The target is the TRAM domain of RimO, the ribosomal protein uS12 methylthiotransferase of Rippkaea orientalis. The site spans several strands and their neighboring loops, and the binder is an antibody Fv.

Target: QNCIGQTVPVLIEQENPQTGQLIGRSPRFAPEVDGLVYVQGEAPLNTIVPVQITHADVYDLYGKTNL

Starting design: VH: EVQLVQSGAEVKKPGSSVKVSCKASGGSISDHPYSWVRQAPGQGLEWMGGIFADFNIINYAQKFQGRVTITADESTSTAYMELSSLRSEDTAVYYCARERLSDKGLDIWGQGTLVTVSS VL: NFMLTQPHSVSESPGKTVTISCTRSSGSIDSKLIYWYQQRPGSAPTTVIYRGDKRYSGVPDRFSGSIDSSSNSASLTISGLKTEDEADYYCQSSLKSPLSVVFGGGTKLTVL

The predicted pose of the binder on its target:
């Protein structure tokens, strides 16, 4: 929750081809706290894009990218 | 304060489909996860599936995979659940509920929609 | 995937204390993801406890929640039982992935 409102770099690792859901991880976080980031928007796989964090659950973050 | 208002009761024949609506009054349908939960007479709560439209996340319980379709229309602030190939055991009250993202609990519930499947 | 197991029914007299268990079948129970709902006949469920031990707004302090990691279970305790507490009670948790809600089977509480 401390990340809400921040823009963090996210490596886009997966896209669900049926729904367009994007999933990544931020290389900025320490390994032991590194969760998934669900991303609204469009971004190429295997690229690092800026993601503004809008939501958080117990384990993971949710954000959007402005391409 | 967000309220969830569902469409009215329906009577359906076996083999048909039903589509139940859930309007989020006073809020967005897309910025929170929304779940569909049913309850057959005298039975427990049964999660069917849900949608988090802003993030293109849709998931269905295994039992309903292939028969249920959940969608959302942001322009009308309404979620929909369609259940096909209805059987008598699908007779139930169908609820929509908003998930509180931080702890994944269902903290806002619609009033429920009775669907009766009979010949 | 996991199941949450609750007793089918419990009963107790007014003024007494009842505890309803909710046991997770596999994987460790996570208190941050535990909800308890009360459902009265003809009504939608309402939240009683969230995050394992926190009372929802308007819930009397005689309702409490707890987690026992050694038995992999959550519990709902109602002290000073009143006839108005007669209802069905459900626990709920989730998997870590989004939209993966799991309900317990529900417990019918009878206040004699």
């Amino acid at each position: 929750q401390n990340c809400i409102g921040q823009t963090v770099p996210v490596l886009i690792e997966q896209e669900n081809p049926q729904t367009g859901q994007l999933i990544g991880r931020s290389p900025r976080f320490a390994p032991e706290v590194d969760g998934l980031v669900y991303v609204q928007g469009e971004a190429p796989l295997n690229t690092i894009v800026p993601v503004q964090i809008t939501h958080a659950d117990v384990y993971d973050l949710y954000g959007k990218t402005n391409l | 304060e967000v309220q969830l208002v569902q469409s009215g009761a329906e009577v359906k024949k076996p083999g048909s489909s039903v589509k139940v609506s859930c309007k989020a009054s006073g809020g967005s349908i897309s910025d929170h996860p929304y779940s569909w939960v049913r309850q057959a007479p005298g039975q427990g709560l049964e999660w069917m599936g849900g949608i988090f439209a802003d993030f293109n996340i849709i998931n269905y319980a295994q039992k309903f995979q292939g028969r249920v379709t959940i969608t959302a229309d942001e322009s009308t602030s309404t979620a929909y659940m369609e259940l096909s190939s209805l059987r008598s055991e699908d007779t139930a009250v169908y609820y929509c509920a908003r998930e509180r993202l931080s702890d994944k609990g269902l903290d806002i519930w619609g009033q429920g929609t009775l669907v009766t499947v009979s010949s | 995937n996991f199941m949450l197991t609750q007793p089918h029914s419990v009963s107790e007299s007014p003024g007494k204390t009842v505890t309803i268990s909710c046991t997770r079948s596999s994987g460790s129970i996570d208190s941050k993801l535990i909800y308890w709902y009360q459902q009265r006949p003809g009504s939608a469920p309402t939240t009683v406890i969230y995050r394992g031990d926190k009372r929802y707004s308007g819930v009397p302090d005689r309702f409490s929640g707890s987690i026992d990691s050694s038995s992999n279970s959550a519990s709902l305790t109602i002290s000073g039982l009143k006839t108005e507490d007669e209802a069905d009670y459900y626990c709920q948790s989730s998997l870590k992935s989004p939209l993966s809600v799991v309900f317990g089977g529900g417990t019918k509480l009878t206040v004699l």

Binder residues are marked HC (heavy chain) or LC (light chain); unmarked residues are the target's. Numbering is sequential along each chain. All structures and binding effects here are computed, and none is measured. Each candidate is built from and compared with the reference, the best design so far.

## HC F55L and LC K96R

HC F55, in CDR-H2, rests against target Y38, V39, Q40, Y62 and G63, while LC K96, in CDR-L3, meets Y59. What do leucine and arginine do in their places?

Prediction: The candidate is far inferior by the score. It cannot be docked reliably, so neither swap can be singled out.

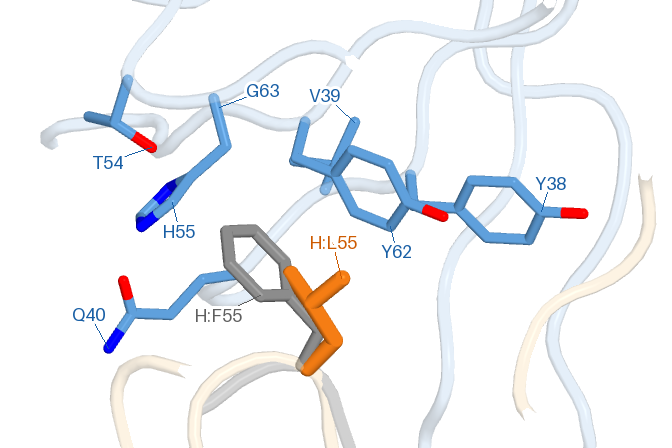
HC F55L overlaid on the reference pose near target Y38, Q40 and Y62, with the old side chain gray, the new one orange and target residues blue. The close-ups each come from a single predicted structure, whose polar contacts are dashed; the text goes by what most predictions agree on, which may be fewer bonds.

## LC L33F and LC P98I

LC L33, in CDR-L1, touches V58 and Y59, and LC P98, in CDR-L3, touches Y38. How do larger hydrophobic residues fare?

Prediction: By the score, the pair is far inferior, and its placement is uncertain. Crowding or the loss of proline's rigidity could be responsible.

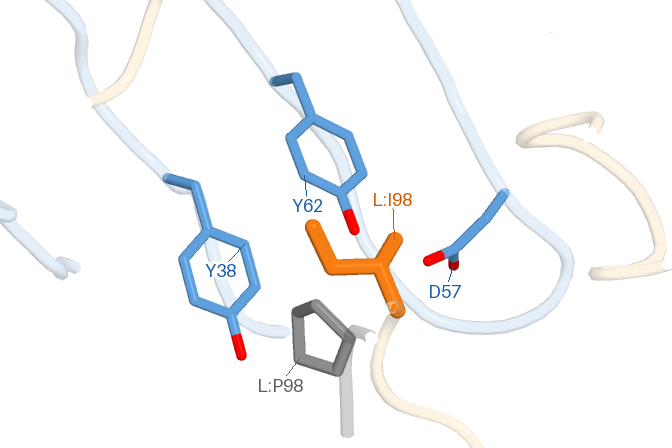
LC P98I overlaid on the reference pose, with target Y38, D57 and Y62.

## HC D31S and HC F55T

HC D31, in CDR-H1, makes a backbone hydrogen bond to target H55, and HC F55 covers the strands around Y38 and Y62. What if both become small hydroxyl-bearing residues?

Prediction: The result is far inferior by the score, with no dependable pose. Threonine probably cannot cover what the ring did, though the two effects are not separated.

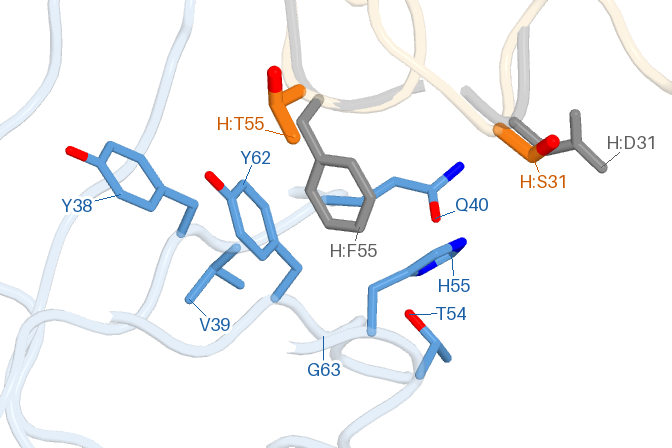
HC F55T and HC D31S overlaid on the reference pose, with target Y38, H55 and Y62.

## HC F55N

What happens when the only swap replaces the ring lying against Y38 and Y62 with asparagine?

Prediction: This alone is far inferior by the score. No clear binding mode emerges, but a small polar amide likely suits this aromatic patch poorly.

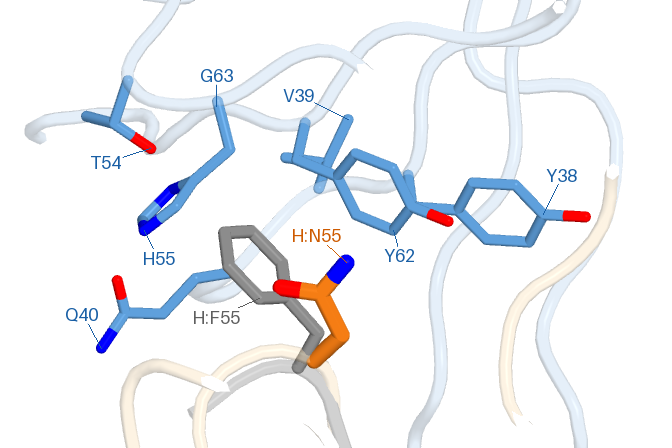
HC F55N overlaid on the reference pose, with target Y38, Q40 and Y62.

## HC D103V and LC K96L

HC D103, in CDR-H3, grazes V58, and LC K96 lies against Y59. What follows from making both hydrophobic?

Prediction: The candidate is about level by the score and is not kept. Valine still grazes V58, leucine maintains the Y59 contact, and HC K104 gains contact with V58. Leucine plausibly stands in for lysine's hydrocarbon stem.

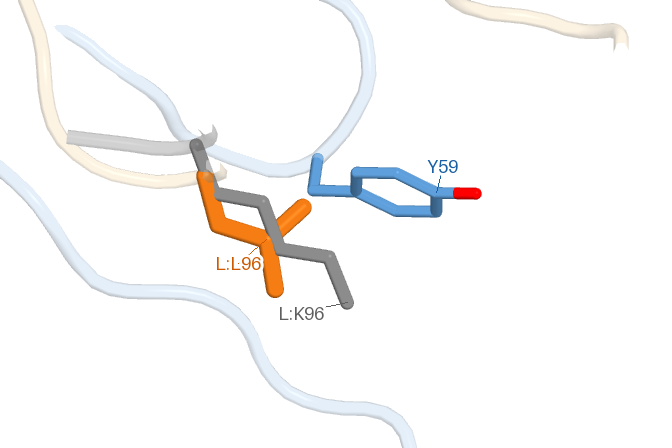
LC K96L beside target Y59.

## LC K96I

How does isoleucine fare in place of the lysine beside Y59?

Prediction: It is inferior by the score, and the pose is unresolved. Unlike lysine or leucine, isoleucine branches next to the backbone, which may fit this loop badly.

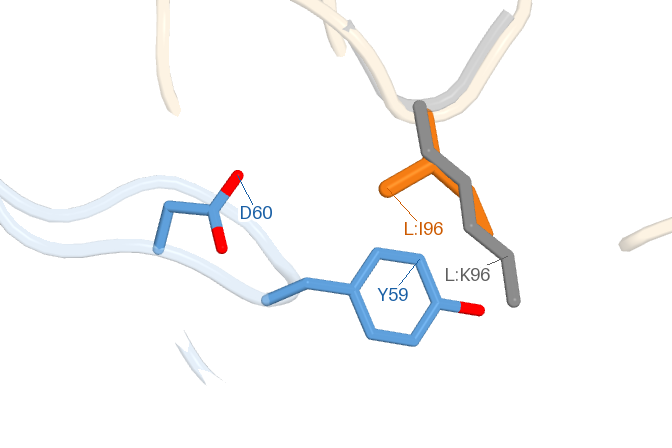
LC K96I with target Y59 and D60.

## HC I57F

HC I57, in CDR-H2, sits against Q21 and Y38. What does an aromatic ring do here?

Prediction: By the score, this swap is far inferior. Its contacts cannot be trusted, but the space beside Y38 may be too tight for a ring.

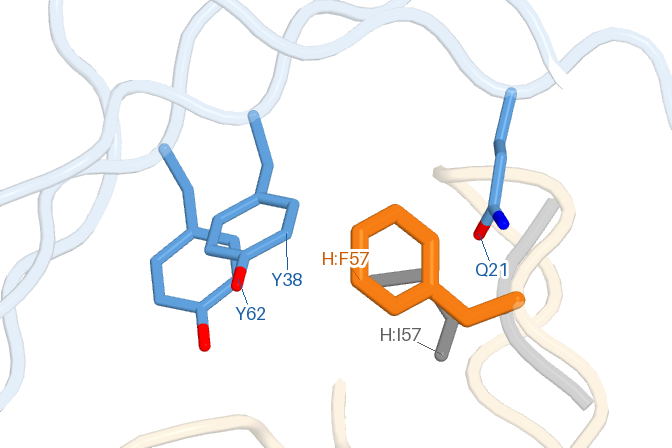
HC I57F with target Q21, Y38 and Y62.

## LC D30M

LC D30, in CDR-L1, hydrogen-bonds to Y59. What is the effect of methionine?

Prediction: The design is essentially unchanged by the score, so the reference stays. Methionine only brushes Y59, and LC K32 loses its contact with V58. The original hydrogen bond appears dispensable.

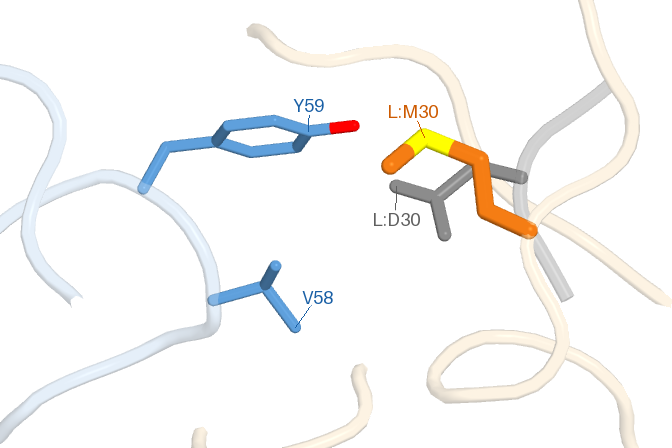
LC D30M with target V58 and Y59.

## HC S102D

HC S102, in CDR-H3, shares a backbone-to-backbone hydrogen bond with V58. Does changing its side chain to aspartate matter?

Prediction: It does, as the candidate is inferior by the score. No reliable pose shows why, but the added negative charge may be repelled by nearby D57.

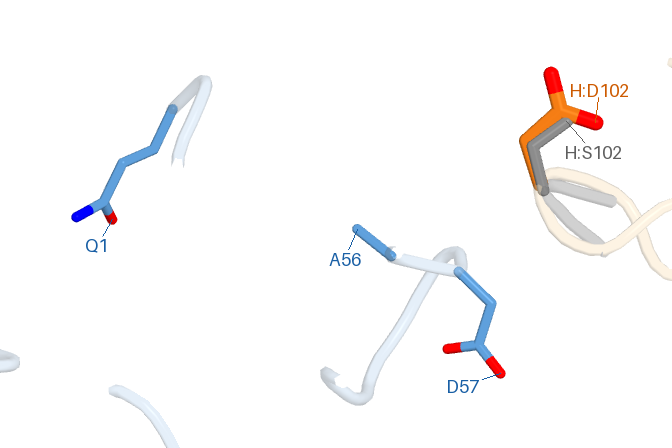
HC S102D with target Q1, A56 and D57.

## HC I57L and LC P98S

Both original residues touch Y38, and HC I57 also meets Q21. How do leucine and serine compare?

Prediction: Together they are far inferior by the score, leaving the complex poorly defined. Altered branching, a looser CDR-L3 or both might disturb the fit around Y38.

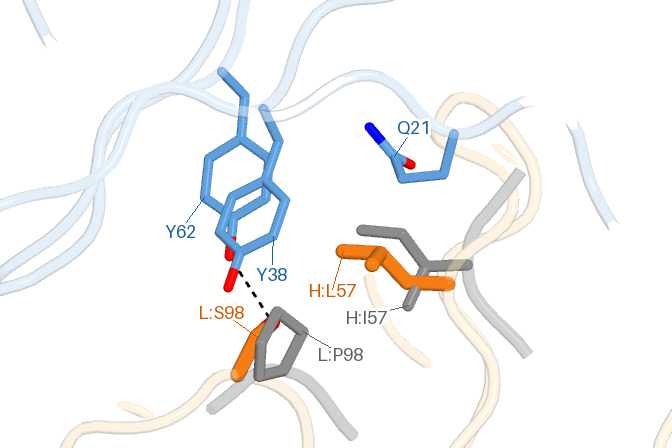
HC I57L and LC P98S with target Q21, Y38 and Y62.

## HC F55Y and LC P98K

HC F55 spans the patch around Y38 and Y62, and LC P98 adjoins Y38. What comes of adding a hydroxyl to the first and making the second a lysine?

Prediction: This design is far inferior by the score and finds no convincing placement. Burying either polar group could be costly, but tyrosine's own effect remains unknown.

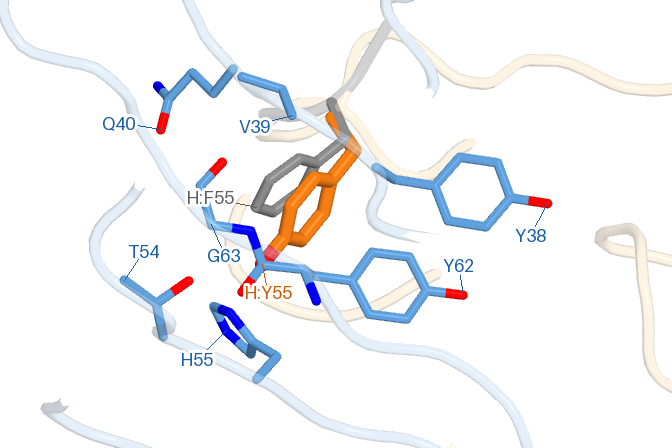
HC F55Y overlaid on the reference pose, with target Y38, Q40 and Y62.

## LC K96I and LC P98D

LC K96 contacts Y59, and LC P98 contacts Y38. What happens when aspartate accompanies the isoleucine swap?

Prediction: The combination is far inferior by the score, with no trustworthy pose. The drop exceeds that of LC K96I alone, suggesting an added cost from losing proline or placing an acid near D57.

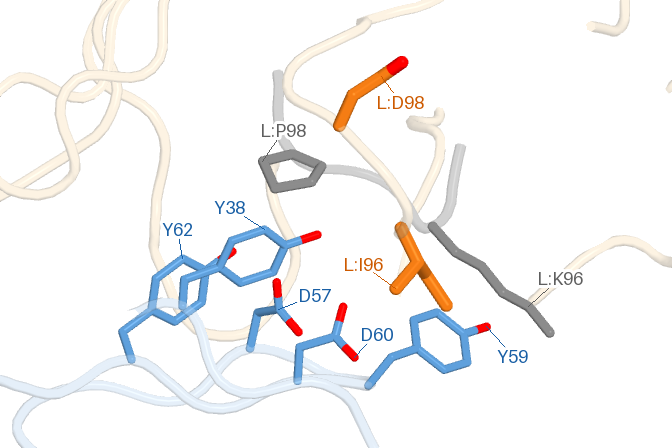
LC K96I and LC P98D overlaid on the reference pose, with target Y38, D57 and Y59.

## HC H32Q and HC N56L

HC H32, in CDR-H1, has no steady target contact, while HC N56, in CDR-H2, touches T19 and Q21. What do glutamine and leucine change?

Prediction: The candidate is superior by the score and becomes the reference. Glutamine lightly touches target H55, and leucine covers G20 as well as T19 and Q21. Broader nonpolar packing is a plausible reason, although neither swap is tested alone.

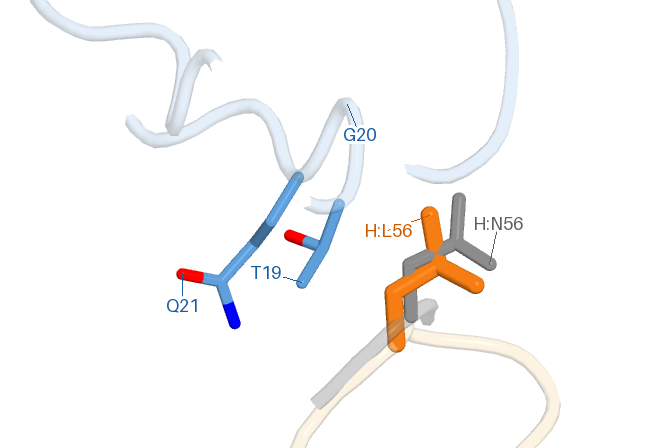
HC N56L with target T19, G20 and Q21.

## LC L33I and LC K96R

LC L33 leans on V58 and Y59, and LC K96 on Y59. How does the design respond to isoleucine and arginine?

Prediction: By the score it is superior, and both swaps carry forward. Isoleucine retains only V58, while HC K104 picks up Y59. Arginine keeps Y59 and adds a salt bridge to D60 and a hydrogen bond to the D34 backbone. Its long reach and multiple hydrogen-bond donors may explain the gain, though isoleucine could contribute. The earlier loss with LC K96R therefore probably reflects its partner, HC F55L.

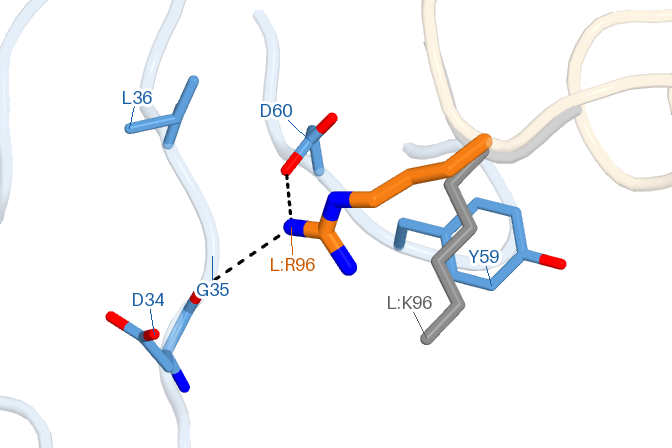
LC K96R with target D34, Y59 and D60.

## HC K104R

HC K104, in CDR-H3, lies against D57 and Y59 and forms a salt bridge with D57. What does a different positive side chain do?

Prediction: Arginine is superior by the score and is kept. The salt bridge and Y59 contact persist, while packing against D57 drops away and HC L101 loses A56. These contacts do not explain the gain, though the flat guanidinium group may pair better with the acid and the ring.

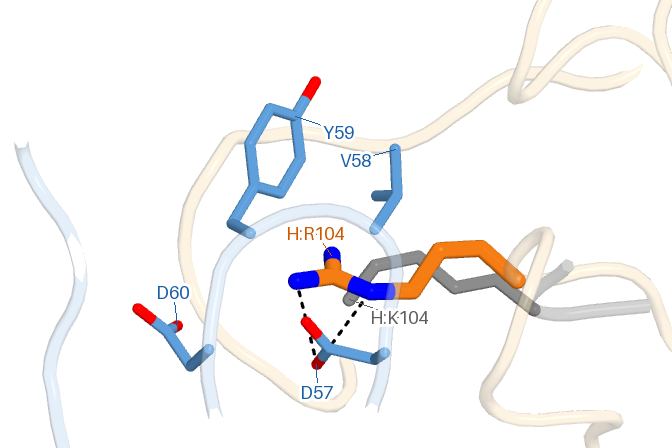
HC K104R with target D57, V58, Y59 and D60.

## The resulting design

Best design overall: VH: EVQLVQSGAEVKKPGSSVKVSCKASGGSISDQPYSWVRQAPGQGLEWMGGIFADFLIINYAQKFQGRVTITADESTSTAYMELSSLRSEDTAVYYCARERLSDRGLDIWGQGTLVTVSS VL: NFMLTQPHSVSESPGKTVTISCTRSSGSIDSKIIYWYQQRPGSAPTTVIYRGDKRYSGVPDRFSGSIDSSSNSASLTISGLKTEDEADYYCQSSLRSPLSVVFGGGTKLTVL

It carries HC H32Q, HC N56L, HC K104R, LC L33I and LC K96R. It is far superior to the start by the score, and its interface is modelled with confidence.

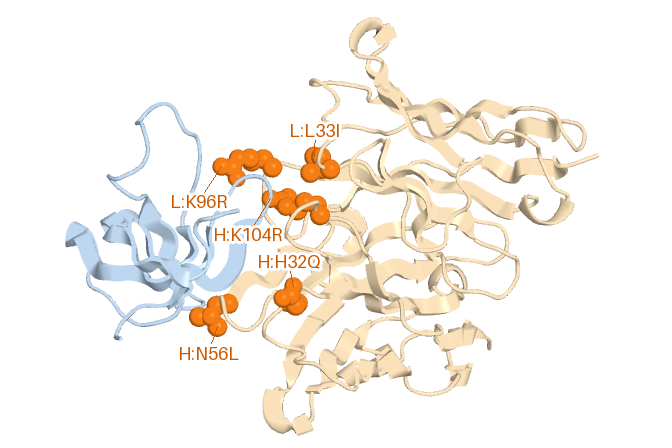
The final complex, with the target pale blue, the binder pale orange and the swapped side chains as orange spheres.

## What this target wants

On the strands, the predictions favor closely fitted hydrophobic residues: phenylalanine at HC 55 against Y38 and Y62, isoleucine at HC 57 and probably proline at LC 98 against Y38, and leucine at HC 56 along T19 to Q21. HC F52 and HC L101 also contact target H55 and Y62, but are never varied.

At the acidic loop from D57 to D60, the predictions favor arginine at HC 104 and LC 96, each pairing with an aspartate while touching Y59, plus an aliphatic residue at LC 33 beside V58. LC 30 and HC 103 appear more tolerant.

The predictions argue against a small polar residue at HC 55, a ring at HC 57, isoleucine at LC 96 and aspartate at HC 102. Every candidate replacing HC F55 or LC P98 is far inferior by the score, although the proline is only ever changed alongside another residue.